# Fitting an antibody to the toxin RelE

The site on RelE poses a problem of mixed chemistry. Its strands, helices and loops place greasy side chains close to acidic and basic ones, so a binder has to cover nonpolar surface without leaving charged groups short of water or a partner.

The target is the addiction module toxin RelE from Gammaproteobacteria, possibly a single domain of it: MKKMITIIEFAGFLSQVGNSISPDERDEFITYIANNPEVGDIIPGTGGVRKVRWGSKDKGKSGGVRVIYYFYNESAPIFLLTVYGKGEKENLSPEQKKQISALAQVLKAECKLNRSQHYD

The starting binder is an antibody Fv: VH: QVQLVQSGSELKKPGASVRISCKASGYTFTKSVVNWVRQAPGQGLEWMGWINPGNGRPTYAQAFTGRFVFSLDTSVNTAYLQINSLEAGDTAVYYCARSDQYRFFLFEYWGQGTLVTVSS VL: QSALTQPPSASGSPGQSVTISCTGTSSDWMIILVVSWYQQHPGSAPKLIIYEVVKRLSGVPDRFSGSKSGNTASLTVSGLQAEDEADYYCSSTTFSNRLVFGGGTKLTVL

Here is the predicted structure of the unmutated complex.
Amino acid sequence: MKKMITIIEFAGFLSQVGNSISPDERDEFITYIANNPEVGDIIPGTGGVRKVRWGSKDKGKSGGVRVIYYFYNESAPIFLLTVYGKGEKENLSPEQKKQISALAQVLKAECKLNRSQHYD
Amino acid sequence: QVQLVQSGSELKKPGASVRISCKASGYTFTKSVVNWVRQAPGQGLEWMGWINPGNGRPTYAQAFTGRFVFSLDTSVNTAYLQINSLEAGDTAVYYCARSDQYRFFLFEYWGQGTLVTVSS
Amino acid sequence: QSALTQPPSASGSPGQSVTISCTGTSSDWMIILVVSWYQQHPGSAPKLIIYEVVKRLSGVPDRFSGSKSGNTASLTVSGLQAEDEADYYCSSTTFSNRLVFGGGTKLTVL
Repeated sequence: MKKMITIIEFAGFLSQVGNSISPDERDEFITYIANNPEVGDIIPGTGGVRKVRWGSKDKGKSGGVRVIYYFYNESAPIFLLTVYGKGEKENLSPEQKKQISALAQVLKAECKLNRSQHYD
Repeated sequence: QVQLVQSGSELKKPGASVRISCKASGYTFTKSVVNWVRQAPGQGLEWMGWINPGNGRPTYAQAFTGRFVFSLDTSVNTAYLQINSLEAGDTAVYYCARSDQYRFFLFEYWGQGTLVTVSS
Repeated sequence: QSALTQPPSASGSPGQSVTISCTGTSSDWMIILVVSWYQQHPGSAPKLIIYEVVKRLSGVPDRFSGSKSGNTASLTVSGLQAEDEADYYCSSTTFSNRLVFGGGTKLTVL
């Protein structure tokens, strides 16, 4: 029986998403990633953070974005961490990788311990 | 247009049971969870939990794991809240609310509320 | 106790601005990432007005705005009007998809 999966959009994603894609394109992406949570490649050295390219069917490949997200398993949300346009940067900086890796460690610990089921 | 229409007010004695209905229309009932929210007189909102119409699985908030039962009749697009062994403290308005499909914590559509009064 | 703390009341005169805070506990950093705001007039169901900290729902006047700083999300109502008198609730989710509401703030328009 397929579990319903939810999306949590972090502040880093929310602050950048409007610069990169329309509200309709964002909704299409949310549907896509909810149905394909493991589609993104794991970024080395981040403890399981993934990167996926998303191109609107209406805009072609050059208008696409890269979405940075975390997925633990189907019993936890998909966390959208940040997004950037293809031409804005090619890879995360070492400092950004360090910050994202630290966040991923927190998310993994919360998901693994099931502590959020008993969160006060 | 999305609507959630709830059953009418109930006046009950302690120890009785009550069942509140929430009939959904204007959307695919099995695609979104139905939430239950309690509001005691003059008090704030309390999330009671949700039920997934796609598989019939309820999830209860900690305070509501006992006398409170969520159920469905998908043939009539209706969710139910049953409260057993009513206590005076169960006097409240009970709302159903539909979540957004992928952001389960966003309650865009609400029923009108059902007042349950428990009095000797 | 709710994991989200709101002041029980706030007030302002017509035309002024009022800010309502929503503060998580020091161990609940989730609220700084995802916060929604609901408006409830007496006798009515709550209405979603702000989601994801800053996003207004379609049809909500732009005098309603959301923000965050540190462990506190804020709803600001500028250009206060009489119809803004209502109860306001913040909400957030936990990592296990459980929802929590703040205690609510009664906004009075003087």

All structures and binding effects here come from computation, and none from experiment. HC and LC mark the binder's heavy and light chains, each numbered sequentially. Every mutant is made from, and compared with, the best design so far, called the incumbent.

## 1. LC F95V

LC F95, in CDR-L3, has no contacts to rely on, because the starting design cannot be placed confidently on the target. What happens when its aromatic ring gives way to valine?

The mutant ranks better and becomes the incumbent. LC V95 packs against target F79, on a strand, and against L107 and E110, on a helix. A compact nonpolar group probably fits between these elements more easily than a ring does.

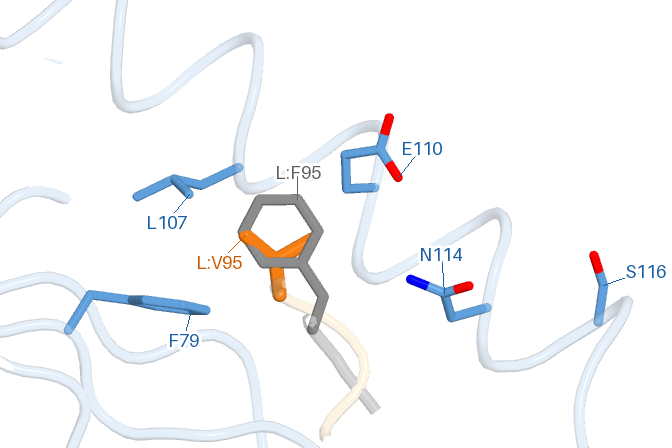
LC F95V beside target F79, L107 and E110, with the old side chain gray, the new one orange and target residues blue. Only one of the repeated predictions is pictured each time, with dashes for its possible hydrogen bonds; the text follows the consensus of the predictions, so the two can differ.

## 2. LC V34L

LC V34, in CDR-L1, only grazes target E9 and F10. How does the longer leucine fare?

The change is predicted to be very harmful and is dropped. The model no longer settles on a trustworthy pose, so there are no new contacts to inspect. Leucine may crowd the loop or the nearby target strand.

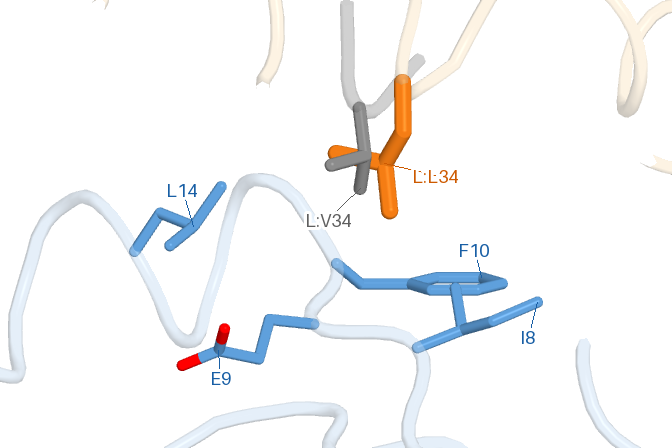
LC V34L with target I8, E9, F10 and L14.

## 3. LC V34P

LC V34 still lies lightly against target E9 and F10. What does proline do in its place?

Predicted affinity is much higher, and this mutant takes over as incumbent. LC P34 itself just brushes target I8 and E9, but elsewhere HC R57 now packs against target D120, and HC R103 against target I30. Proline is compact and restricts the backbone, so it may shape CDR-L1 in a way that seats the whole Fv better, without leucine's extra reach.

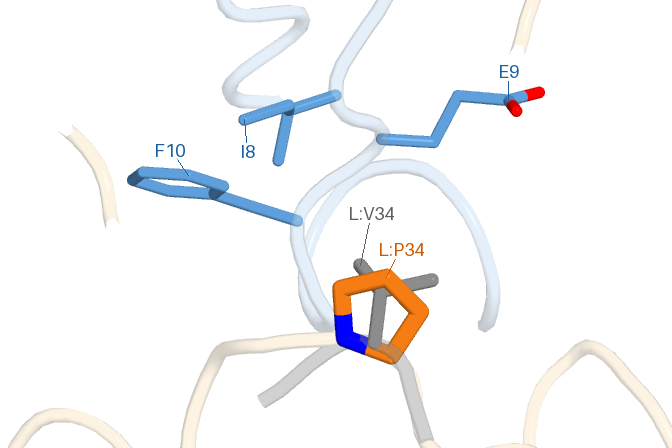
LC V34P with target I8, E9 and F10.

## 4. HC R103Q

HC R103, in CDR-H3, forms a salt bridge with target E9 and packs against I30, while lying near the target's similarly charged R26. How does neutral glutamine compare?

The modelled interaction gets much weaker, so arginine stays. HC Q103 hydrogen bonds to target E9, but the salt bridge and the I30 contact are gone. Apparently a neutral hydrogen bond and relief from repulsion cannot repay those losses.

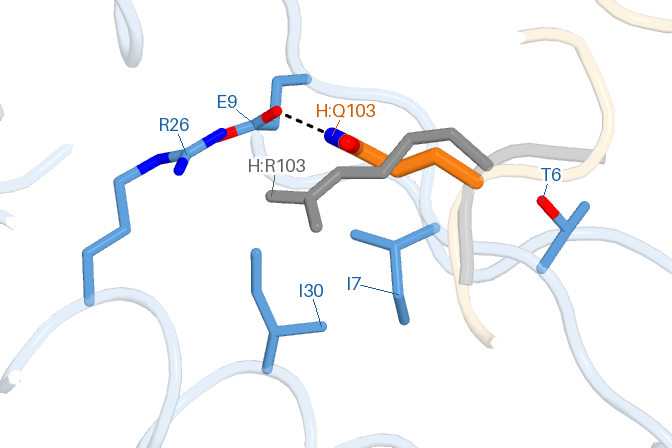
HC R103Q with target E9, R26 and I30.

## 5. HC S32H

HC S32, in CDR-H1, makes only glancing contact with target M4. Does a histidine ring make a difference?

This mutant is expected to be a stronger binder, and it is the new incumbent. HC H32 touches target M4 just as faintly, so the contacts do not explain the gain.

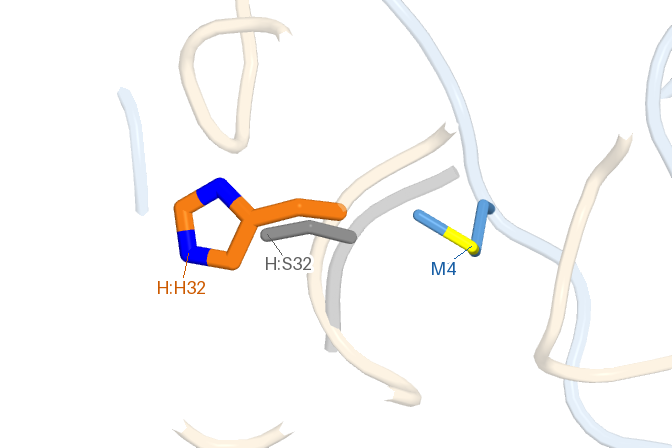
HC S32H beside target M4.

## 6. LC S96A

LC S96, in CDR-L3, hydrogen bonds to target E110 and N114 and also packs against N114. What follows when alanine removes the hydroxyl?

The change is predicted to be harmless but no help, and serine is retained. LC A96 keeps the packing and loses the hydrogen bonds. These bonds may be worth little more than the ones the same groups could make with water.

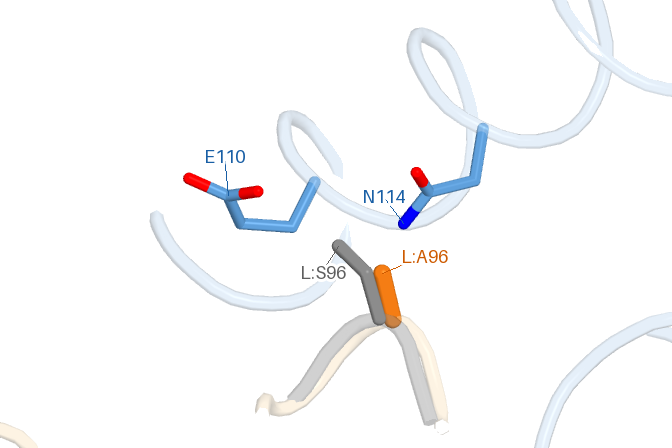
LC S96A with target E110 and N114.

## 7. HC K31D

HC K31, in CDR-H1, skims target M4. What does reversing its charge do?

The mutant ranks about level with the incumbent, which stays. HC D31 forms a salt bridge with target K2. A pair so near the target's chain end is probably mobile and well hydrated, which would limit its value.

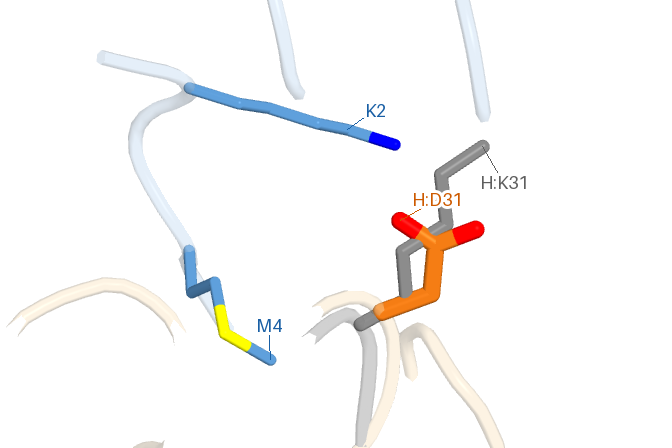
HC K31D with target K2 and M4.

## 8. HC V33I

HC V33, in CDR-H1, packs against target M4. How does isoleucine, one carbon larger, perform?

Predicted affinity is lower, and the change is set aside. HC I33 still rests on target M4, but on the other chain LC W29 loses its contact with target L103. The added bulk may nudge the Fv enough to loosen that distant packing.

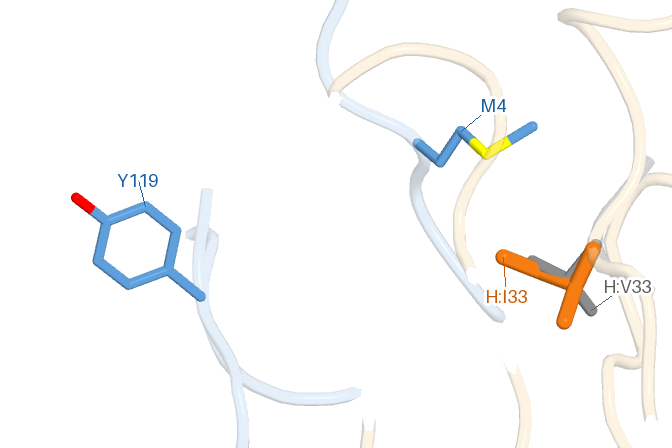
HC V33I with target M4 and Y119.

## 9. LC I32L

LC I32, in CDR-L1, packs against target F10, and its backbone hydrogen bonds to the backbone of A11. Does its isomer leucine behave differently?

The modelled interaction is essentially unchanged, so isoleucine remains. LC L32 preserves both contacts. The backbone bond needs no particular side chain, and target F10 seems to accept either branching pattern.

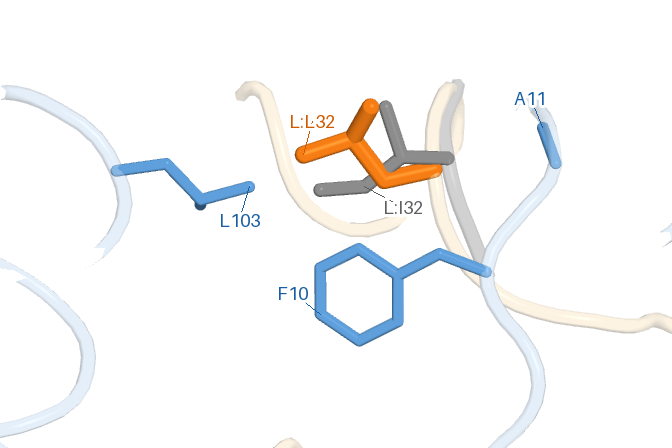
LC I32L with target F10, A11 and L103.

## 10. HC R103L

HC R103 pairs with target E9 and lies against I30, close to R26. What comes of putting nonpolar leucine here?

This mutant is expected to be a far weaker binder and is discarded. No dependable pose emerges. Leucine might in principle suit target I30, but it offers the E9 carboxylate neither a charge nor a hydrogen bond, which plausibly accounts for the loss.

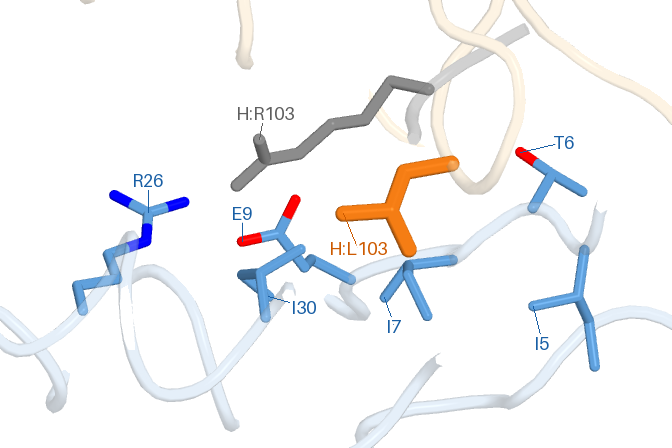
HC R103L overlaid on the incumbent's pose, with target E9, R26 and I30.

## 11. LC N97M

LC N97, in CDR-L3, rests against target P77. What is the effect of a longer, nonpolar methionine?

Predicted affinity hardly moves, and the incumbent stands. LC M97 reaches target T6 and I8 as well as P77, while HC V33 loses its packing against target M4. The gain in one place may cancel the loss in the other.

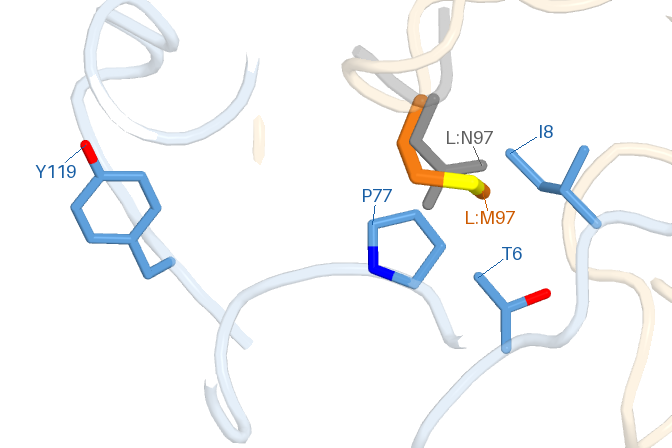
LC N97M with target T6, I8 and P77.

## 12. LC E52D

LC E52, in CDR-L2, forms a salt bridge with target R26 and packs against L14, near the target's acidic E9. Does it matter if the same charge sits on a shorter side chain?

The mutant ranks worse, so glutamate is kept. LC D52 has the same partners, but HC N55 loses its packing against target M1, and LC S96 its packing against target N114. The Fv may have to shift for the shorter acid to reach R26, loosening contacts elsewhere.

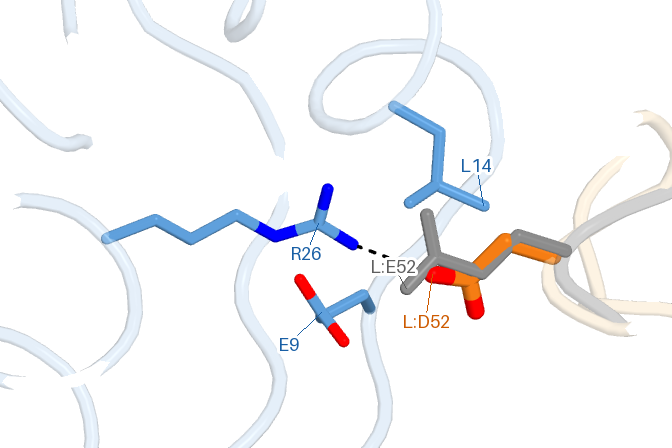
LC E52D with target E9, L14 and R26.

## 13. LC N97Q

LC N97 packs against target P77. What if its amide is extended by one carbon?

The change is predicted to be neutral and is not carried forward. LC Q97 packs against target T6 and P77 and hydrogen bonds to the backbone of S75. Meanwhile HC V33 and HC N55 lose their packing against target M4 and M1, respectively. As with methionine, longer reach seems to trade one set of contacts for another.

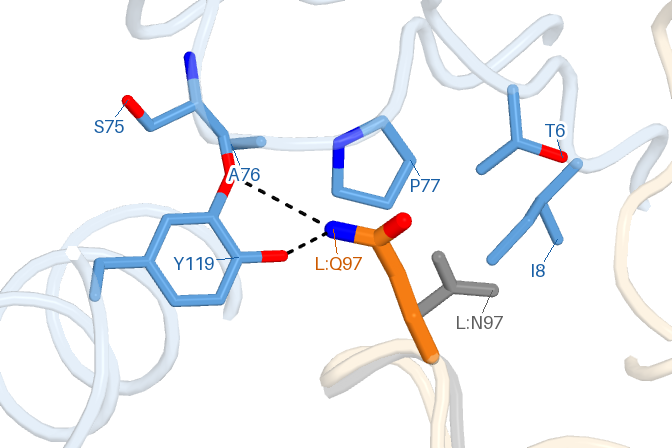
LC N97Q with target T6, S75 and P77.

## 14. HC R103Y

HC R103 has its salt bridge to target E9 and its contact with I30, with R26 nearby. How does tyrosine, a ring bearing a hydroxyl, compare?

The mutant ranks far worse and is rejected. The pose shifts, leaving HC Y103 in only slight contact with target I7. HC V33 comes away from target M4, and HC F105 from target I8. Glutamine, leucine and tyrosine all lack arginine's charge and reach, which suggests that pairing with E9 while lying against I30 helps anchor the Fv.

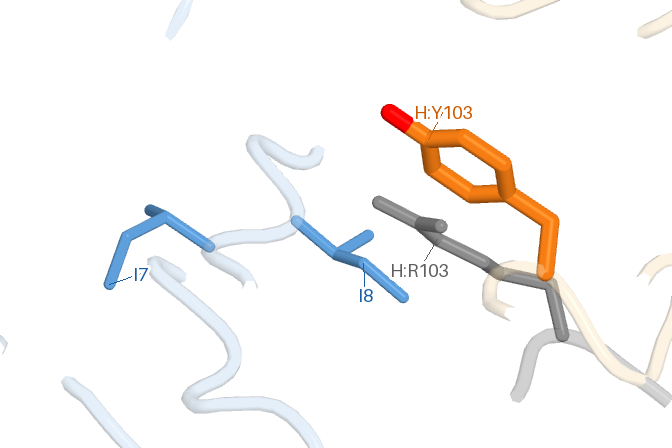
HC R103Y with target I7 and I8, the incumbent overlaid on the mutant's pose.

## 15. LC I31V

LC I31, in CDR-L1, has only a marginal contact with target A11. What does trimming it to valine do?

The modelled interaction is about as strong as before, and the incumbent is unchanged. LC V31 still grazes target A11, while HC N55 loses its packing against target M1. Neither that contact nor the extra methyl group appears to contribute much.

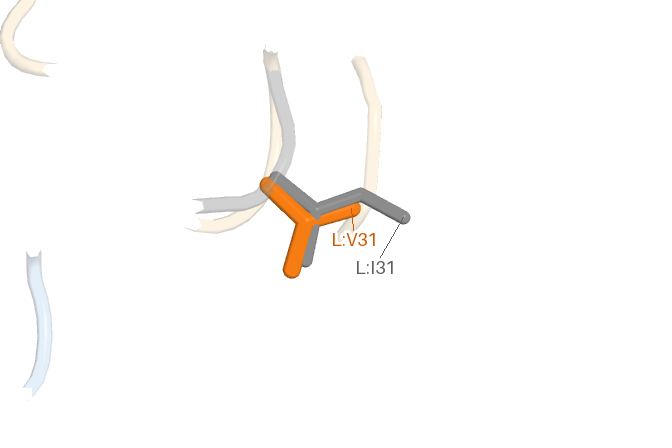
LC I31V, with no target residue near enough to be drawn.

## 16. LC R98T

LC R98, in CDR-L3, brushes target Q117. What happens with a small, uncharged threonine?

Predicted affinity stays about the same, and arginine remains. LC T98 makes no lasting contact with the target, so this position probably lies outside the working interface.

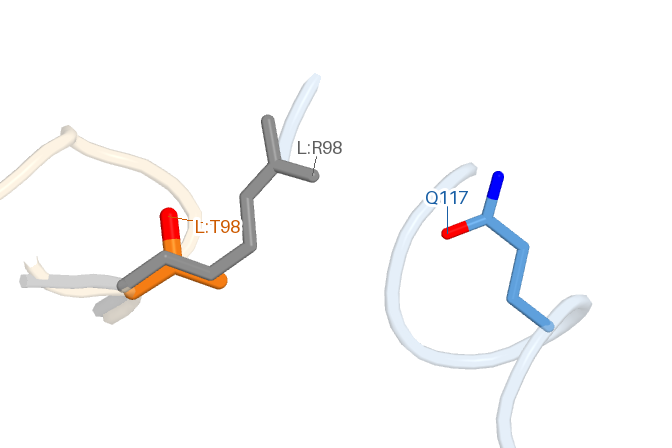
LC R98T near target Q117.

## What this target wants from a binder

The best design is mutant 5, which carries LC F95V/V34P and HC S32H. It ranks far better than the start, and its predicted interface is confident.

Its sequence is: VH: QVQLVQSGSELKKPGASVRISCKASGYTFTKHVVNWVRQAPGQGLEWMGWINPGNGRPTYAQAFTGRFVFSLDTSVNTAYLQINSLEAGDTAVYYCARSDQYRFFLFEYWGQGTLVTVSS VL: QSALTQPPSASGSPGQSVTISCTGTSSDWMIILPVSWYQQHPGSAPKLIIYEVVKRLSGVPDRFSGSKSGNTASLTVSGLQAEDEADYYCSSTTVSNRLVFGGGTKLTVL

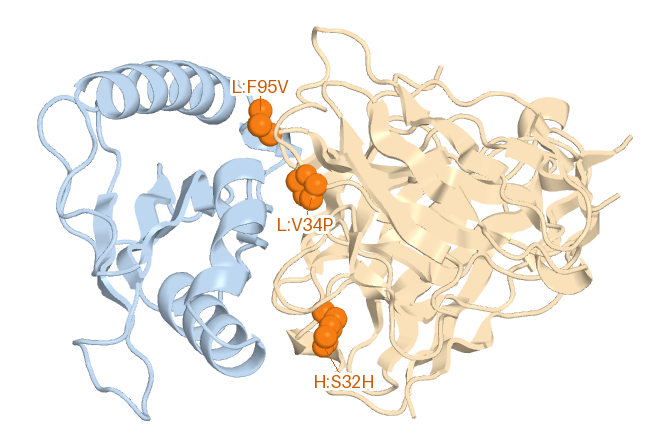
The final complex, with the target pale blue, the binder pale orange and side chains that differ from the start as orange spheres.

The predictions favor a long, positive side chain at HC 103, where arginine pairs with target E9 and lies against I30. Around it, HC Y102 and HC F104 use their backbones to hydrogen bond to the target strand at T6 and I7. The aromatic residues of this loop also supply packing: HC Y102 against target I30, T31 and A34, HC F104 against M4, I5 and T6, and HC F105 against I8. These were never changed, so their importance is inferred from the structure alone.

On the light chain, the predictions favor compact valine at LC 95, which in the final model packs against target F10, F79, L107 and E110. Nonpolar LC I32 and LC L33 also cover target F10, and LC W29 lies along the target helix at L103, V106 and L107. Proline is preferred at LC 34, probably for loop shape, and glutamate at LC 52, opposite target R26. Histidine is favored at HC 32 for reasons the contacts leave open.

The changes to avoid are uncharged replacements at HC 103, extra bulk at LC 34 or HC 33, and a shorter acid at LC 52. The changes tried at HC 31 and at LC 31, 32, 96, 97 and 98 are tolerated without predicted gain, even when they add a salt bridge or more packing. A new contact is best judged alongside what happens across the rest of the interface.